# Minibinder variants against a DUF4440 domain protein

The target is a DUF4440 domain-containing protein from Alphaproteobacteria.

Target sequence: MDDDRVWSFEESLWTADAEHYRESIDDECLMVLPTPPFVMSGAQAIEAVASTPRWSSVELTERQVARPQEGLIVVAYRARAEKDGESYEAHCTSTYRWLAHEVWRVVQHQQTPPLTSTVG

Starting minibinder: SEYEKLSEEEKRMYRFAALQLNALAEYLGLPAPFDKNGKVLKKGASKAEFEKIAAAYEEIMERGGPQFFPNKAQREKIYSAAVEDWLAAQ

This is the structural model for those sequences.
């Protein structure tokens, strides 16, 4: 998966529908999020997404891609997302593993919002 | 109960909020206020313990954005419903 596809895929995890999210998340995925329950399995994240509106937009900046071995991609970036006129910002990571031809799934995701909440 | 007044989609959000409050209770070393299905545990947390859990929830959610809720207003509605039901069951 080339870098352009990596960033399109990462963006889609924020904005695309719940069915896309379910197809993109690995059964063994772990996530760390800044709100309870803080640590979520892929199954818990899929269920949570199924009952919530997706982000209407996201901007990914400070983007970096690492390929530490074949079949493994690590991304780091800054997200600025919007939903229903409310904004959210975090520095994030995701890790993808290769499963089959043109099939990659998320095995790790983490969001770290800024320590200050003022005009972020 | 406030739960019974919610739409089906709002009921799912309520059960998620109950899970969040239970996770905070565990983080704080306090008894869970709800069961695994989001029903109030009548003899789970004390009122003083629940107040600590609720205060932590309010602080964290104020900083965390809308996340798994449509917006702040919906989150506050759902959270208030869960708090009200917990208080009513004591």
């Amino acid at each position: 998966m080339d870098d352009d596809r990596v960033w399109s895929f990462e963006e889609s995890l924020w904005t695309a529908d719940a069915e896309h999210y379910r197809e993109s998340i690995d059964d063994e995925c772990l996530m760390v999020l800044p709100t309870p329950p803080f640590v979520m399995s892929g199954a818990q994240a899929i269920e949570a997404v199924a009952s919530t509106p997706r982000w209407s937009s996201v901007e990914l900046t400070e983007r970096q891609v690492a390929r530490p071995q074949e079949g493994l991609i690590v991304v780091a970036y800054r997200a600025r997302a919007e939903k229903d006129g409310e904004s959210y910002e975090a520095h994030c990571t995701s890790t993808y593993r290769w499963l089959a031809h043109e099939v990659w799934r998320v095995v790790q995701h983490q969001q770290t919002p800024p320590l200050t909440s003022t005009v972020g | 109960s406030e739960y019974e007044k919610l739409s089906e989609e709002e009921k799912r959000m309520y059960r998620f909020a109950a899970l969040q409050l239970n996770a905070l209770a565990e983080y704080l070393g306090l008894p869970a206020p709800f069961d695994k299905n989001g029903k109030v545990l009548k003899k789970g947390a004390s009122k003083a313990e629940f107040e600590k859990i609720a205060a932590a929830y309010e602080e964290i959610m104020e900083r965390g954005g809308p996340q798994f809720f449509p917006n702040k207003a919906q989150r506050e509605k759902i959270y208030s419903a869960a708090v009200e039901d917990w208080l009513a069951a004591q």

Every structure and binding outcome described here was predicted computationally, not measured.

## 1. I60L and G64D

The starting design served as the first template, the best design so far on which mutations were made. I60L and G64D altered its second helix, where I60 rested against target T35 and F38, and G64 grazed target T35 and Y88. The variant was predicted to bind about equally well and was set aside. L60 met target P36, and D64 met P34 and T35. The binder's first helix gained contacts, perhaps offsetting lost hydrogen bonds to target K83 and Y88.

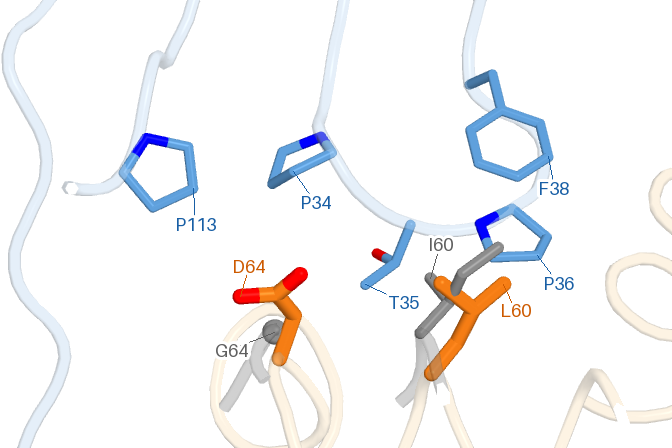
I60L and G64D beside target P34, T35, P36 and F38, with old side chains gray, new ones orange and target residues blue. Throughout, dashed lines are the polar contacts of just the one model drawn; a bond that most other predictions lack is treated as absent in the text.

## 2. Q20W, G64Y and Q67T

Q20W replaced a first-helix glutamine hydrogen-bonded to the backbone of target P36. G64Y enlarged the glycine, and Q67T shortened a second-helix residue that hydrogen-bonded to target K83 and Y88. Predicted binding was far worse, and the template stayed. No reliable complex emerged, so crowding by the new rings and loss of the glutamines' hydrogen bonds remained only possible explanations.

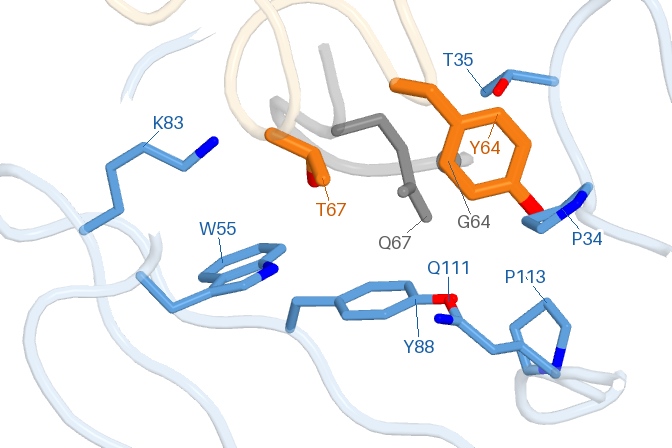
Q67T and G64Y near target P34, T35, K83 and Y88.

## 3. M61F and F68L

M61F and F68L both lay in the second helix. M61 touched target T35, while F68 sat against a hydrophobic patch formed by target L33, M40 and A48. This pair was predicted to bind worse and was dropped. Its placement on the target was uncertain. Leucine may have been too small for the patch, though M61F could also have been responsible.

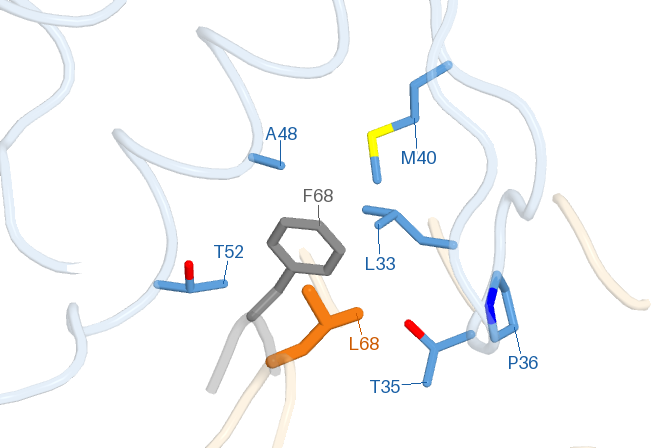
F68L among target L33, T35, M40 and A48.

## 4. E9A and F68M

E9A trimmed a first-helix residue that brushed target S51, and F68M put a flexible chain on the hydrophobic patch. Predicted binding was essentially unchanged, as was the template. A9 made no lasting contact, and M68 shifted to target T35 and T52. Binder R12, M13 and F16 gained contacts along target A50 to P53, possibly compensating for lost hydrogen bonds to K83 and Y88.

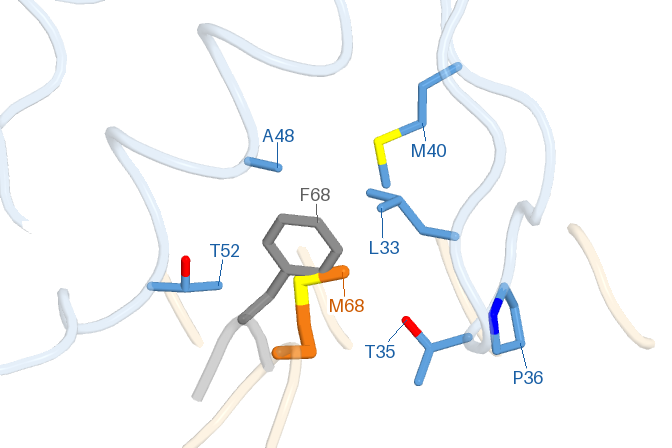
F68M with target L33, T35, M40, A48 and T52.

## 5. A23L, M61L and K72Q

A23L enlarged a first-helix alanine lying against target P37, and M61L changed the methionine beside target T35. K72Q replaced a third-helix lysine that touched target E86 and made a backbone hydrogen bond to it. The variant was predicted to bind far worse and was discarded. It had no dependable binding geometry. Leucine might not have fitted beside the proline, but the mutations could not be judged separately.

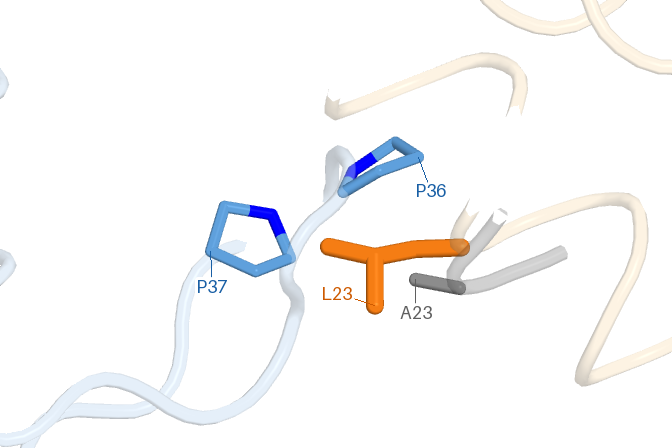
A23L beside target P36 and P37.

## 6. R12K and E58G

R12K kept the positive charge on a first-helix residue that just reached target S51. E58G removed a second-helix side chain with no persistent target contact. Together they were predicted to bind better, and the variant became the template. K12 settled against target S51, while G58 stayed uninvolved. Binder M13, F16 and P66 picked up target P53, T52 and Y88, respectively, as the backbone hydrogen bonds to K83 disappeared. A modest reseating of the binder may have helped, though neither mutation could be credited alone.

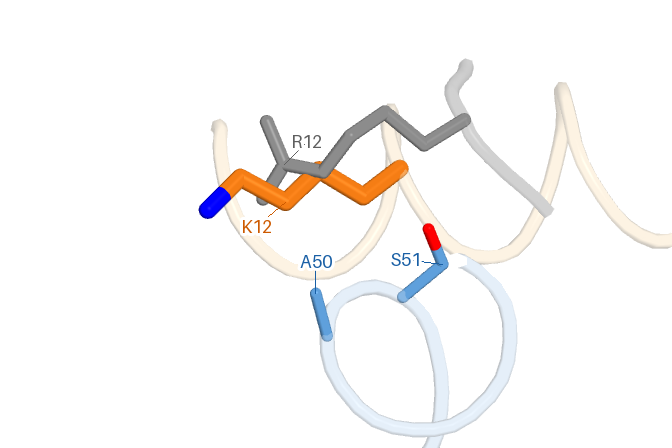
R12K next to target A50 and S51.

## 7. M61I, N71L and R75I

M61I changed a residue now only skimming target T35. N71L replaced a loop asparagine hydrogen-bonded to target D84, and R75I a third-helix arginine at the fringe of target E86. Binding was predicted to be far worse, so none was kept. The complex could not be modelled reliably, but hydrophobic side chains plausibly made poor partners for those acidic residues.

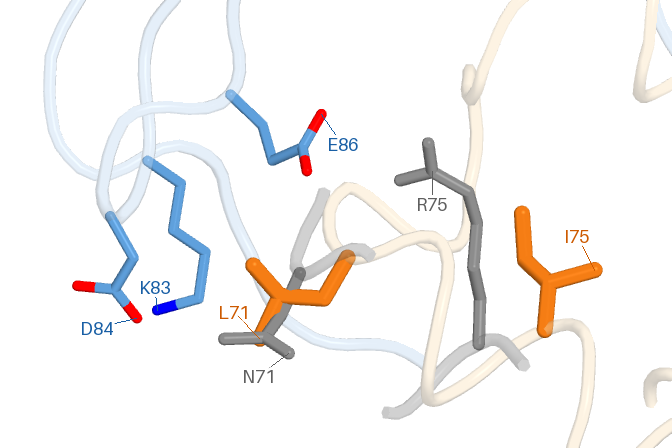
N71L and R75I near target K83, D84 and E86.

## 8. A23M, L24K and G64Y

A23M and L24K altered first-helix neighbours, A23 against target P37 and L24 against target P36 and F38. G64Y again put a ring near target T35 and Y88. This variant was predicted to bind far worse and was abandoned. With no trustworthy arrangement to inspect, I could only suspect excess bulk at positions 23 and 64, or a charge on a nonpolar surface at 24.

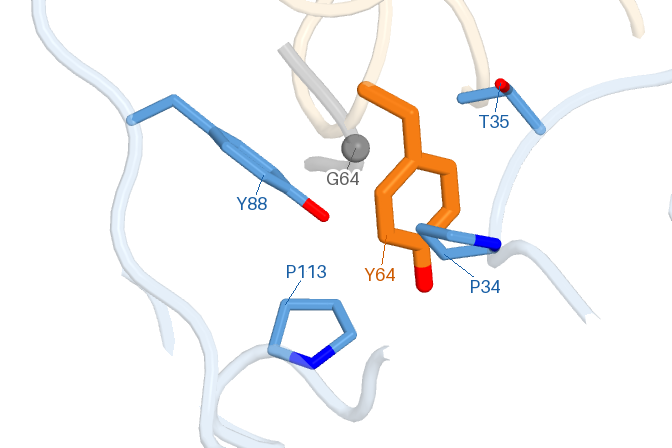
G64Y near target P34, T35 and Y88, with the variant superimposed on the template's pose.

## 9. G64A and W86Y

G64A added just a methyl group near target T35 and Y88, while W86Y changed a third-helix residue without stable target contacts. The variant was predicted to bind better and took over as template. A64 met target P34, and Y86 stayed clear of the target. Binder I60 gained target P36, although P66 lost Y88. Alanine may have filled a small gap and steadied the helix, but a contribution from W86Y could not be excluded.

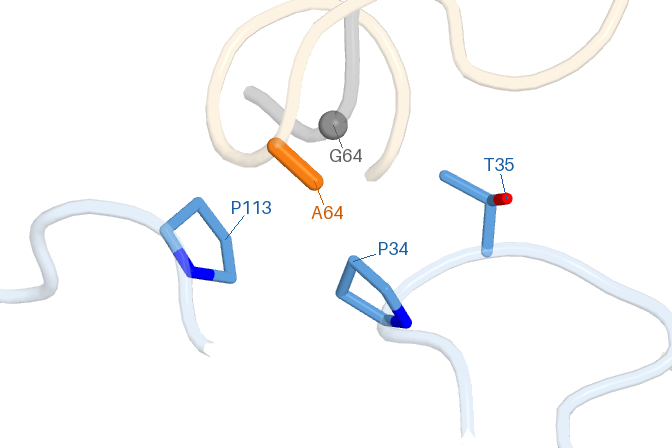
G64A beside target P34 and T35.

## 10. G65S and Q67L

G65S and Q67L changed the end of the second helix. G65 lay loosely by target T35 and Y88. Q67 touched target L33, T35 and Y88, and hydrogen-bonded to Y88 and Q111. The prediction was for worse binding, and the template stood. S65 touched target Y88 and bonded to the backbone of S87. L67 contacted target L33, Y88 and Q111, but its side chain could not form hydrogen bonds, a loss that may have outweighed the serine's gain.

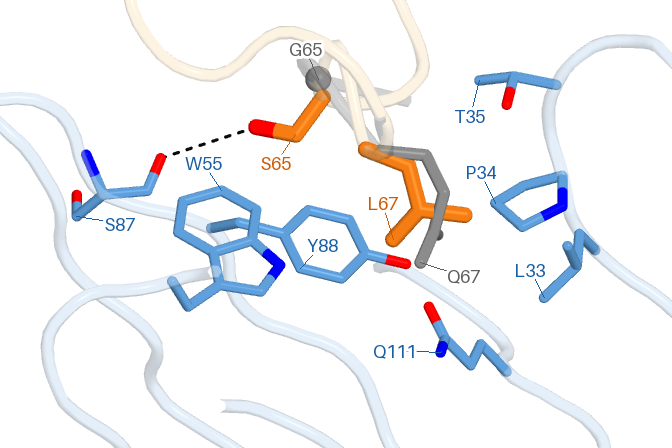
Q67L and G65S among target L33, S87, Y88 and Q111.

## 11. F68Y and F69L

F68Y added a hydroxyl to the ring that now touched target L33, P37, M40, A48 and T52. F69L changed the adjacent loop residue, which leaned on target T52. The pair was predicted to bind worse and was not retained. Y68 kept target L33 and M40 and gained T35, but lost P37, A48 and T52. L69 touched T52 and P53. The hydroxyl may have suited the nonpolar patch poorly, although losing the neighbouring ring could also have mattered.

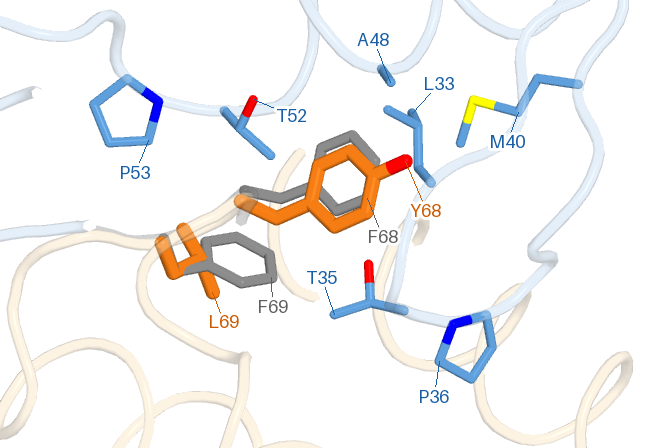
F68Y and F69L with target L33, M40, A48, T52 and P53.

## 12. F68L and N71H

F68L shrank the side chain on the hydrophobic patch, and N71H replaced the loop's hydrogen-bond partner for target D84. Worse binding was predicted, leaving the template in place. H71 preserved the bond and also touched target K83, whereas L68 retained only T52. Poor coverage of the patch was the likelier cause, consistent with the earlier leucine variant.

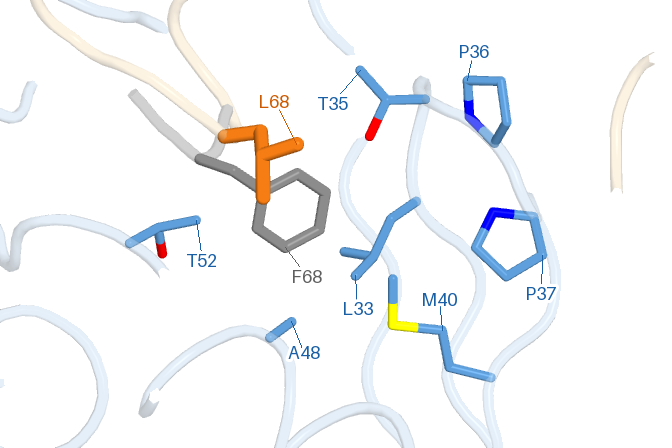
F68L among target L33, P37, M40, A48 and T52.

## 13. Q20M and R63Y

Q20M replaced the glutamine bonded to the backbone of target P36. R63Y changed a second-helix arginine in marginal contact with target P114 and L115. The variant was predicted to bind far worse and was rejected. M20 still touched P36 but without the hydrogen bond, and Y63 met target P113. Binder Q67 also lost its bond to target Y88. Position 20 probably needed a polar group, though R63Y may have shared the blame.

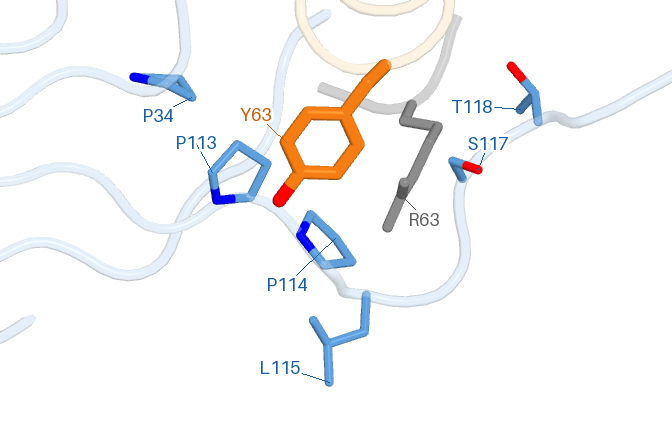
R63Y near target P113, P114 and L115.

## 14. Y27E and P70S

Y27E put a charge where the binder's Y27 lay against target F38. P70S replaced a loop proline resting on target W55 and K83. These mutations were predicted to make binding worse and went no further. E27 still touched F38, while S70 moved to target D84. Binder F68 lost target P37, and F69 lost T52. A looser loop, or a carboxylate beside an aromatic ring, could have explained the decline.

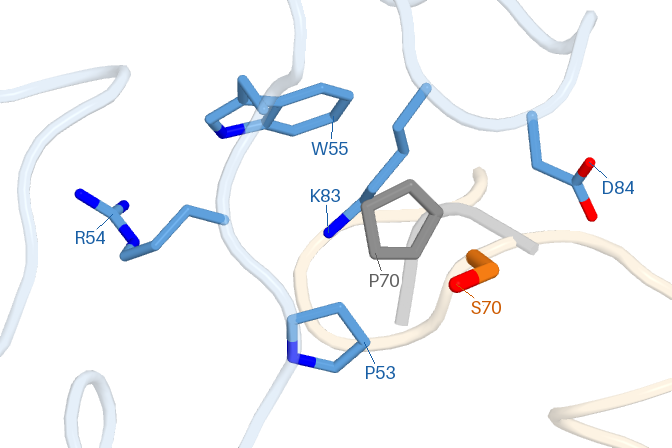
P70S with target W55, K83 and D84.

## 15. F68W, S80R and A82V

F68W enlarged the ring on the hydrophobic patch, while S80R and A82V changed third-helix residues that did not engage the target. This combination was predicted to bind better and became the template. W68 held target L33, M40, A48 and T52, and reached V49 in place of P37. Binder F16 gained target M40, although Y27 lost F38 and Q67 lost its bond to Y88. R80 and V82 stayed out of contact, making the broader ring the likeliest contributor, though it was not tested alone.

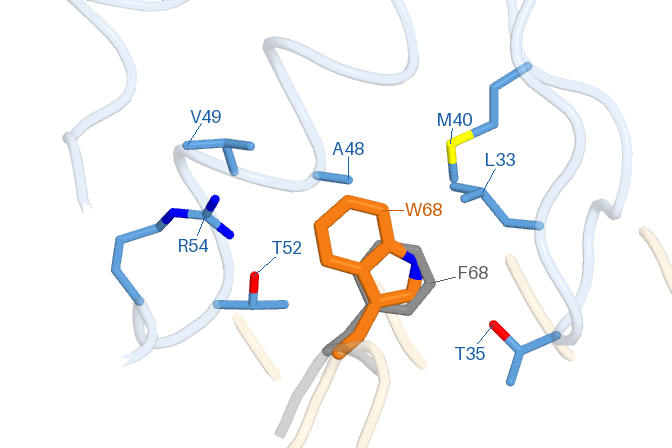
F68W among target L33, M40, A48, V49 and T52.

## 16. A23K and F69I

A23K placed a long, charged chain at the contact with target P37, and F69I replaced the ring against target T52. The variant was predicted to bind worse, so the template remained. K23 still touched P37, but I69 only grazed target P53. Binder F16 lost target M40, and W68 lost V49. Poorer hydrophobic packing apparently outweighed the hydrogen bonds regained by binder Q67 and N71.

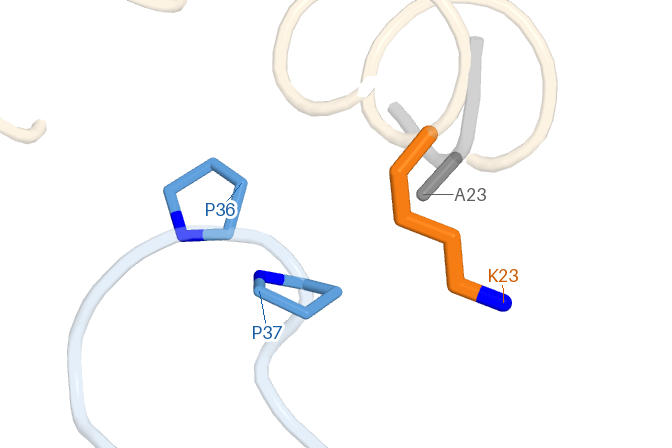
A23K beside target P36 and P37.

## What the target wants from a binder

The best design was variant 15, carrying R12K, E58G, G64A, F68W, S80R, A82V and W86Y. It was predicted to bind far better than the start, with a confidently modelled interface.

Final sequence: SEYEKLSEEEKKMYRFAALQLNALAEYLGLPAPFDKNGKVLKKGASKAEFEKIAAAYGEIMERAGPQWFPNKAQREKIYRAVVEDYLAAQ

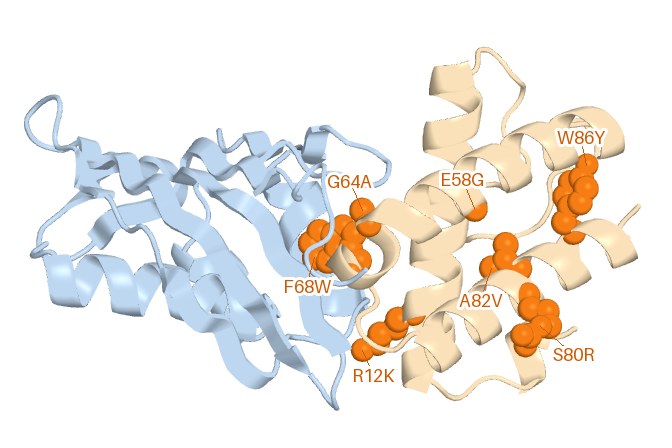
The final complex, with the target pale blue, the binder pale orange and side chains that differ from the start as orange spheres.

Because mutations always came in groups, preferences at single positions remain inferences. The predictions favored a large aromatic at binder position 68, with W68 covering target L33, M40, A48, V49 and T52 alongside binder F16. Methionine there was tolerated, while leucine and tyrosine appeared only in poorer variants.

Along the target's proline-rich P34 to F38 loop, the models favored alanines at binder positions 23 and 64 and hydrophobic side chains at 24 and 60. Glutamines at 20 and 67 supplied hydrogen bonds, both to target T35 and Q20 also to the P36 backbone. Binder K12, M13, F69 and P70 lined target S51 to P53, and P66 rested on target Y88.

The predictions argued against enlarging A23, placing tyrosine at 64, replacing either glutamine, giving up F69 or P70, and setting hydrophobic residues opposite target D84 and E86.